# Reshaping a nanobody against an MbcA/ParS/Xre antitoxin

The target was an MbcA/ParS/Xre antitoxin family protein from Pseudoalteromonas.

Target sequence: MDKVRQEDLQRTAQVALKTFFNIMKAWQIEPYKQKTLLGARGAHIYEQWQQGCAGSLSEDVLIRISYVIGIYRGLGLIFNDRLQADSWINKPNEHFDGLSALEYILDDVDEGLKNVRTLIDII

Starting nanobody, numbered sequentially along the chain: EVQLVESGGGLVQAGGSLRLFCAASGFTISRYHMAWLRQAPGKRREWVALIPSSGSTHYADSVKDRFTISRDNAKNTVSLQMNSLKPEDTAIYFCARFESLKRYLWGQGTQVTVSS

In silico complex, binder last:
């Protein structure tokens, strides 16, 4: 991997993480749940990412972040009110048999993110 | 009155096939996003397949390439073709119409039992 591509991957990781954590703040998600969404194994890695001290991110972490961003943006298009859009992820939902979308995602993060994004995209 | 009625369930051996039908009355099925969900004993109801009012069908990973959702606008029905059935596909299957980002309109369900 040449120096230019490594710097591009590092910039991508920093932007992705910053956006992810801004969404976590908007959705008021607890740190434990944020670790689960990212797949951050080990407390030191999560803390480094939160501080913007990431090198490159693995493809699966970037994909999870991209789904989170897609859901966030899609909710903003569906709801007229940003407060309603930001609260939806935590509200009980019949599409998930009474679980919130967040609870549903945390049971199986990769499939859960995909399925919630599909629901958002078709509306 | 708006209703969804499922049919076509039954007992089948593993590796076999079944076709479920969902008859809609009181509305035009093609104007809505429609889904199949299922509930196995002791588990939460889970999404299986989705046919949007327009665009591509979607499937849960567990049934992809084995199940096919389709719509017959002339008969106002949605169907689910289930191939290569496994014992873990045993469940009550529900037809659902999307009402909102939080709600479905539900049918009564039809039992599918896959014996080993």
């Amino acid at each position: 991997m040449d120096k230019v591509r490594q710097e591009d991957l590092q910039r991508t990781a920093q932007v992705a993480l910053k956006t992810f954590f801004n969404i976590m703040k908007a959705w008021q998600i607890e740190p434990y749940k944020q670790k689960t969404l990212l797949g951050a194994r080990g407390a030191h890695i999560y803390e480094q990412w939160q501080q913007g001290c990431a090198g490159s991110l693995s493809e699966d972490v970037l994909i999870r972040i991209s789904y989170v961003i897609g859901i966030y943006r899609g909710l903003g298009l569906i709801f007229n009110d940003r407060l309603q859009a930001d609260s939806w992820i935590n509200k009980p939902n019949e599409h998930f048999d009474g679980l919130s979308a967040l609870e549903y995602i945390l049971d199986d993060v990769d499939e859960g993110l995909k399925n919630v994004r599909t629901l958002i995209d078709i509306i | 009155e708006v209703q969804l009625v499922e049919s076509g369930g039954g007992l089948v051996q593993a590796g076999g096939s079944l076709r479920l039908f969902c008859a809609a009355s009181g509305f035009t099925i093609s104007r809505y996003h429609m889904a199949w969900l299922r509930q196995a004993p002791g588990k939460r109801r889970e999404w299986v397949a989705l046919i949007p009012s327009s665009g591509s069908t979607h499937y849960a990973d567990s049934v992809k390439d084995r199940f096919t959702i389709s719509r017959d606008n002339a008969k106002n029905t949605v169907s689910l073709q289930m191939n290569s059935l496994k014992p873990e596909d045993t469940a009550i299957y529900f037809c659902a119409r999307f009402e909102s980002l939080k709600r479905y309109l539900w049918g009564q369900g039809t039992q599918v039992t896959v014996s080993s």

Every structure and outcome here was computed, and none comes from a binding experiment.

## CDR3 and the target's E94 and H95

Round 1 combined L101I + Y104L and was predicted to boost binding greatly. In the binder's CDR3, L101 had lain against the target's I78, F79, W88, I120 and I123. Isoleucine kept all but I120, and held a backbone hydrogen bond to target N93 while losing one to H95. At binder position 104, leucine gave up tyrosine's hydrogen bond to H95 and its packing against E94, but still touched H95 and bonded to E94 through its backbone.

Lost contacts do not explain a gain, and neither edit can take the credit alone. The pair became the parent sequence, the base for further edits.

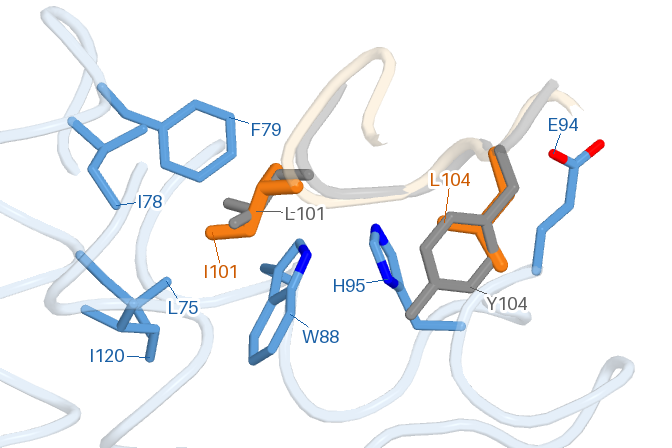
L101I + Y104L near target I78, F79, W88, E94 and H95, with old side chains in gray, new ones in orange and target residues in blue. These views use one predicted model apiece and draw its polar contacts as dashes; some don't hold up in repeat predictions, and the text doesn't count them.

Round 2 tried L104I, which was predicted to diminish binding sharply. The parent's contacts with target E94 and H95 gave way to a complex that could not be modelled with confidence. Isoleucine is as hydrophobic as leucine but branches closer to the backbone, so shape may matter here. L104 stayed.

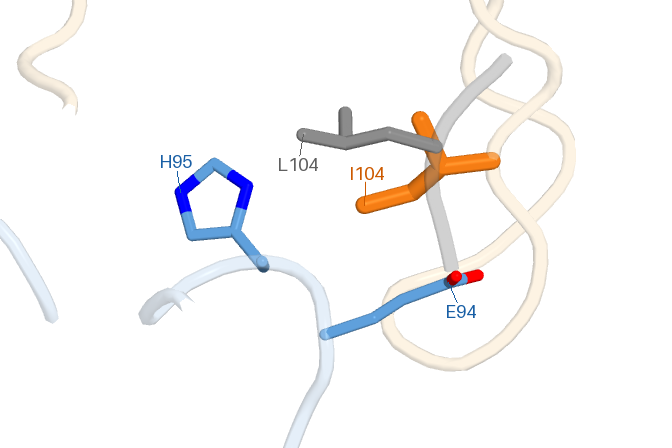
L104I beside target E94 and H95.

## Around the target's C-terminal end

In round 3, H33F was predicted to diminish binding severely. The binder's H33, in CDR1, had rested on target I122 and hydrogen-bonded to its backbone. The variant had no reliable placement, perhaps because phenylalanine supplies a ring without the nitrogens needed for that bond. The edit was dropped.

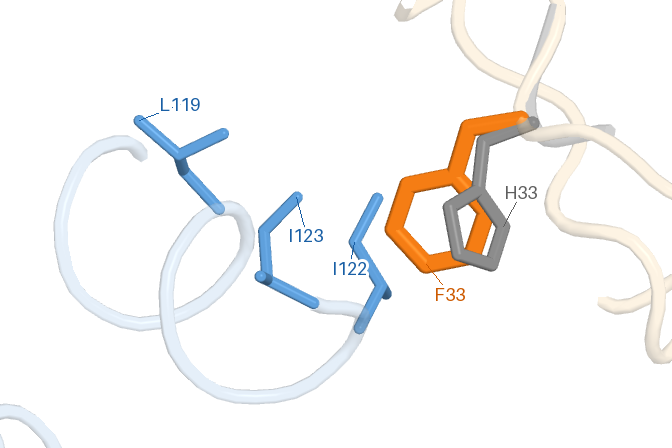
H33F, laid onto the parent's pose, near target L119, I122 and I123.

Round 4 paired F98M + S100E, and predicted binding diminished steeply. In the parent's CDR3, F98 touched the target's H95, L119 and I122, while the backbone of S100 bonded to H95. No dependable binding geometry emerged. A flexible replacement for the ring or a new negative charge could each have been responsible, and neither was kept.

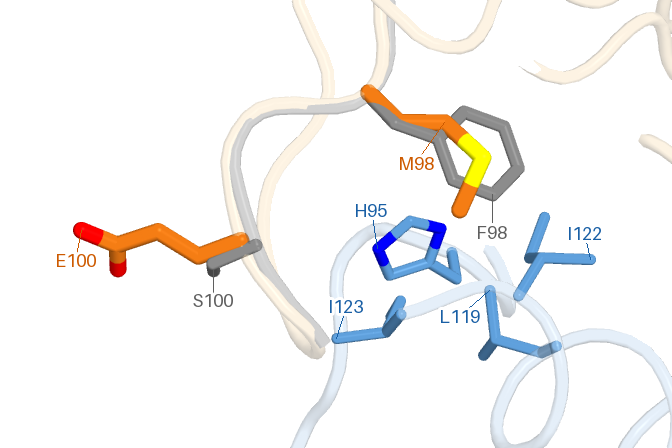
F98M + S100E with target H95, L119, I122 and I123.

## The E94 and H95 loop and the I122 patch

L104M, in round 5, was predicted to diminish binding. Like leucine, methionine lay against target H95 and made the backbone bond to E94, so the contacts do not account for the difference. Its more flexible chain may cost more to hold still. The parent sequence was unchanged.

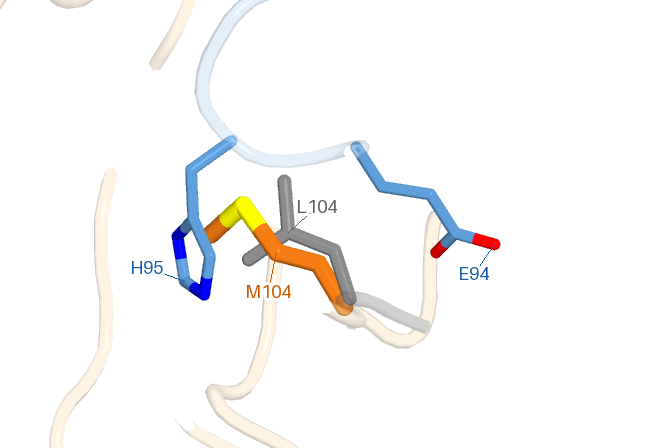
L104M next to target E94 and H95.

Round 6 brought P52E + L104D, predicted to diminish binding by a wide margin. The binder's P52, in CDR2, had sat against target I122, and L104 against H95. The variant's position on the target was uncertain. One acid would face a hydrophobic side chain and the other would approach the acidic E94, so either might be unfavorable. Both were discarded.

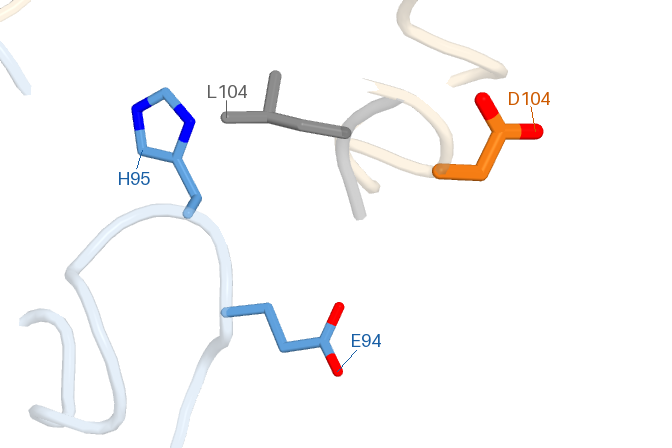
L104D alongside target E94 and H95.

With R103L in round 7, predicted binding diminished greatly. The binder's R103 had leaned on target E94, and the leucine variant yielded no trustworthy complex. Arginine's positive charge may suit this acidic neighbor better than a hydrophobic group does, although the parent showed no salt bridge between them. R103 remained.

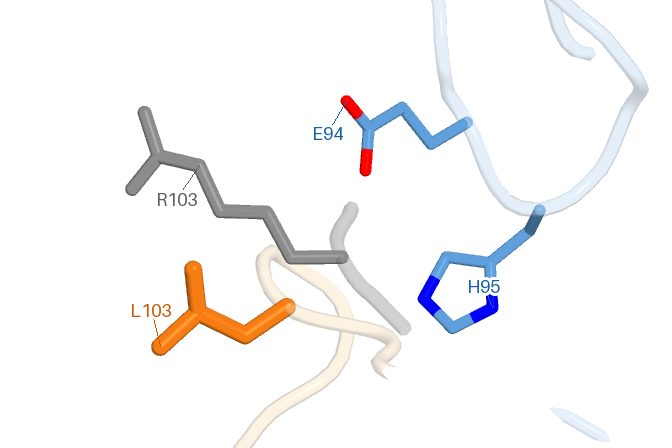
R103L near target E94 and H95.

Round 8 tested H33M and was predicted to diminish binding heavily, again without a convincing placement. Methionine could in principle cover target I122, but its side chain cannot donate a hydrogen bond to that residue's backbone. Together with H33F, this suggested that hydrophobic contact alone was not enough, and histidine was retained.

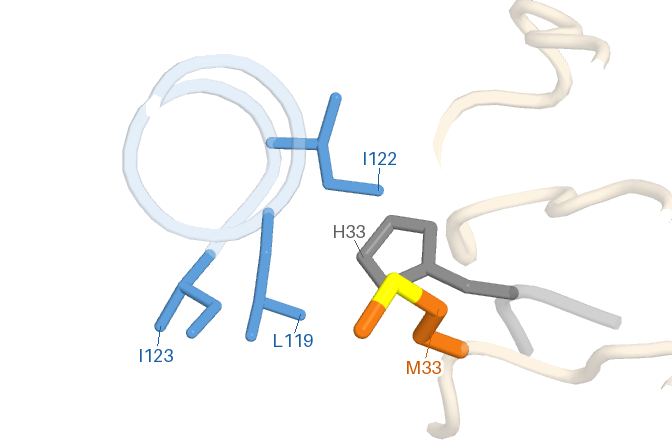
H33M with target L119, I122 and I123.

For L104N in round 9, the prediction was greatly diminished binding. Asparagine is close to leucine in shape but polar, and the parent's contacts with target E94 and H95 could no longer be modelled reliably. Taken with the isoleucine and methionine results, this implied that binder position 104 needed both leucine's shape and its hydrophobicity. Leucine stayed.

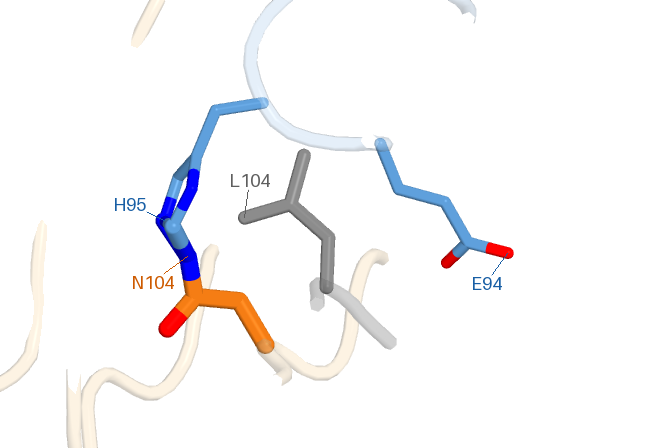
L104N beside target E94 and H95.

## Between H95 and the hydrophobic surface

Round 10 joined F98I + R103G and was predicted to leave binding about the same. Of the three target residues that F98 had touched, I98 kept H95 and lost L119 and I122. G103 traded arginine's packing against target E94 for a backbone bond to H95.

The rest of CDR3 also shifted: I101 left target I123, and K102 exchanged packing against W88 and N93 for F79. The two edits could have been individually neutral or could have offset each other. The pair was not adopted.

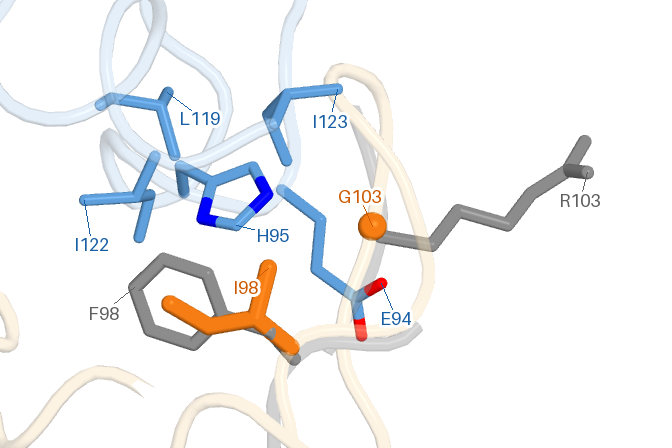
F98I + R103G with target E94, H95, L119, I122 and I123.

H33I + I101K, in round 11, was predicted to diminish binding drastically, and the resulting complex was too uncertain to interpret. Isoleucine could not offer H33's hydrogen bond to target I122. Lysine brought a charge to a position that had faced the target's hydrophobic I78, F79, W88 and I123. Either change could explain the loss, and both were set aside.

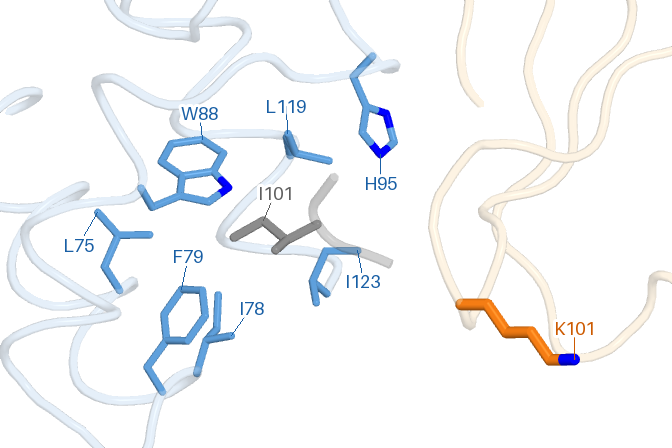
I101K, laid onto the parent's pose, among target L75, I78, F79, W88, H95, L119 and I123.

In round 12, P52K + F98L was predicted to diminish binding substantially. Both original residues had touched target I122, with F98 also reaching H95 and L119, and the variant found no credible fit. Both substitutions tried at binder position 52 had added a charge beside I122, but each came with a second edit, so the cause remained open. The parent sequence stood.

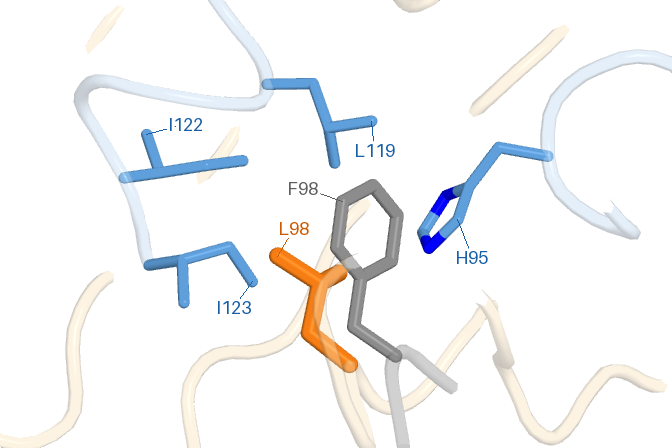
F98L near target H95, L119, I122 and I123.

Round 13 tried F98I alone, and it was predicted to boost binding. As before, isoleucine kept target H95 and released L119 and I122. The binder's I101 also lost contact with target I78 and I123, and K102 with N93. These losses do not explain the improvement, though a smaller side chain may have let CDR3 settle more comfortably.

The comparison with round 10 suggested that R103G had cancelled a benefit from F98I. The F98I variant became the parent sequence.

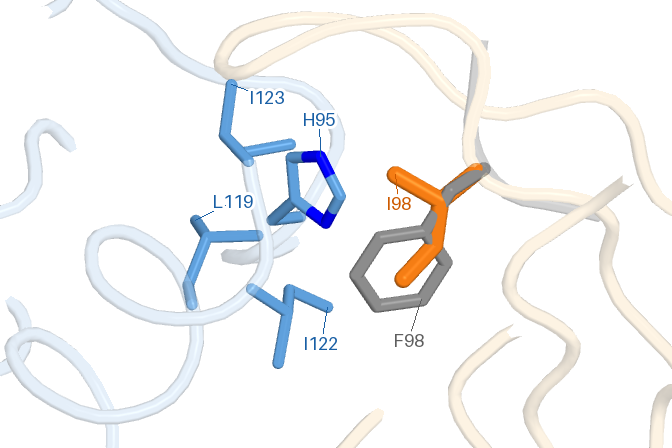
F98I with target H95, L119, I122 and I123.

## The tip of CDR3 and the target's W88

I101Y was predicted to diminish binding in round 14. In the parent sequence, I101 now touched the target's F79, W88 and L119 and made a backbone bond to N93. Tyrosine added a backbone bond to W88 but lost L119, and the binder's K102 no longer touched W88. The bulky ring may have fitted this surface less well than a compact aliphatic side chain. I101 was kept.

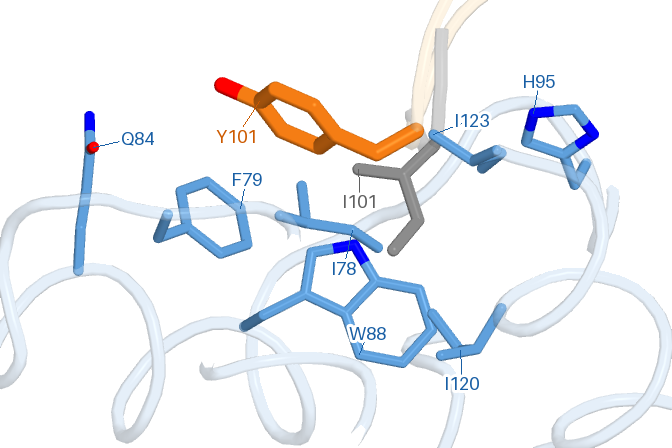
I101Y among target I78, F79, Q84, W88, H95, I120 and I123.

Round 15 introduced I98T + K102R, and predicted binding diminished. T98 still touched target H95. R102 kept lysine's contact with target W88 and its backbone bond to E94, added packing against K91 and N93, and hydrogen-bonded to the backbone of P92. It also placed its positive charge near that of target K91.

Elsewhere in the binder, I101 regained target I78 and I123 and W106 reached E94, while R45 lost its bond to the E94 backbone. Charge repulsion or the more polar residue at position 98 may have outweighed the additions. Neither edit was carried forward.

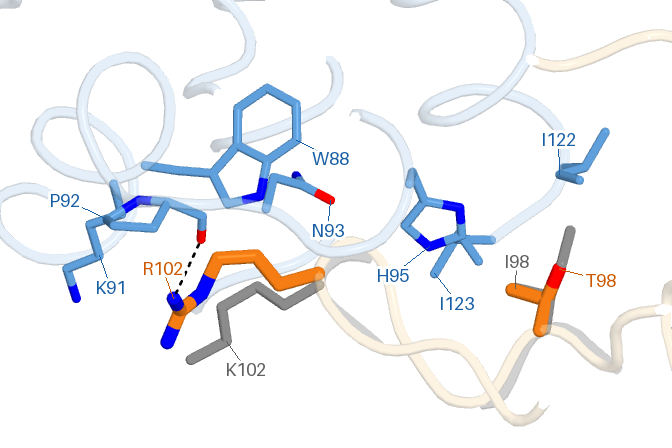
I98T + K102R with target W88, K91, P92, N93, H95, I122 and I123.

In round 16 came H58P + I101L, predicted to diminish binding. L101 kept isoleucine's contacts and added the target's I78, I120 and I123, while the binder's K102 regained target N93. P58 touched target T118 as histidine had, but the binder's P52 lost I122. Proline may have distorted CDR2, although the effects of the two edits could not be separated. The parent sequence was retained.

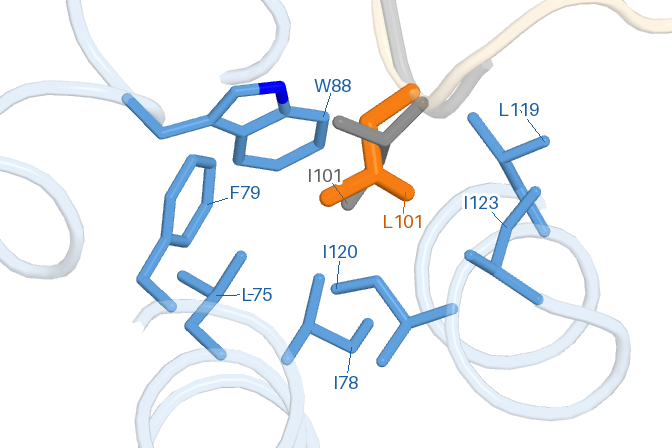
I101L among target L75, I78, F79, W88, L119, I120 and I123.

Round 17 made the single edit K102D, which was predicted to boost binding. Lysine had packed against target W88, whereas aspartate formed hydrogen bonds with both W88 and N93. The backbone bond to E94 persisted. A short hydrogen-bond acceptor seemed well matched to these polar groups, and a negative charge may also sit better near target K91 than lysine or arginine did. The edit was kept.

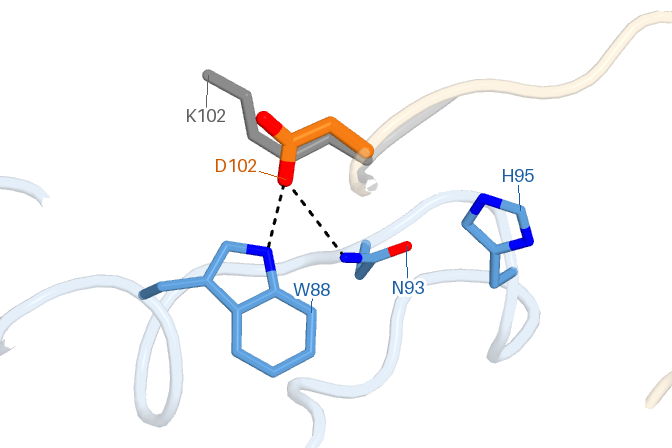
K102D with target W88, N93 and H95.

## What this target wants from a binder

The best design carried F98I + L101I + K102D + Y104L, all in CDR3. It was predicted to bind far more strongly than the starting nanobody, with a confidently modelled interface.

Final sequence: EVQLVESGGGLVQAGGSLRLFCAASGFTISRYHMAWLRQAPGKRREWVALIPSSGSTHYADSVKDRFTISRDNAKNTVSLQMNSLKPEDTAIYFCARIESIDRLLWGQGTQVTVSS

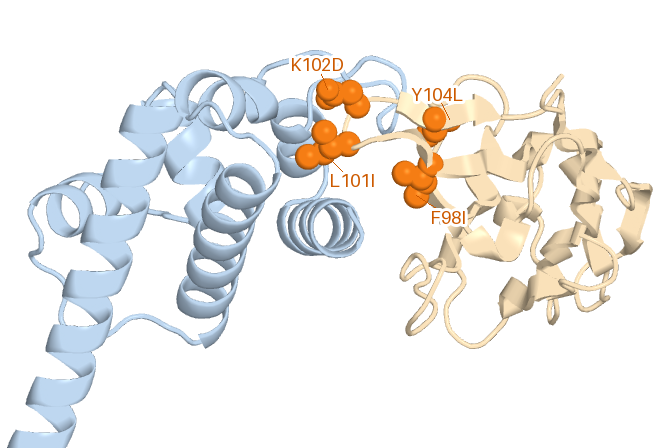
The whole final complex, with the target in pale blue, the binder in pale orange and side chains that differ from the start as orange spheres.

The predictions favor a CDR3 that follows the target's N93, E94 and H95 through backbone hydrogen bonds from binder positions 100 to 104. Along that loop, they favor isoleucine at 98 against target H95, a compact hydrophobic residue at 101 against I78, F79 and W88, and aspartate at 102 bonding to W88 and N93. Arginine is preferred at 103 beside target E94, and leucine at 104 against H95.

Outside CDR3, the predictions favor histidine at binder position 33, where it both covers target I122 and bonds to its backbone. The binder's L50 and P52 also touched I122, and H58 met T118. In the framework, R44 and R45 engaged target D97, and D61 formed a salt bridge with K114, but these framework residues and L50 were never varied.

The predictions argue against hydrophobic replacements for the binder's H33 or R103, tyrosine at 101, and even close relatives of leucine at 104. Charges at 52, 100 or 101 and proline at 58 look risky, though they were tried only in pairs. Across the rounds, a well-matched side chain appeared to matter more than a longer list of contacts.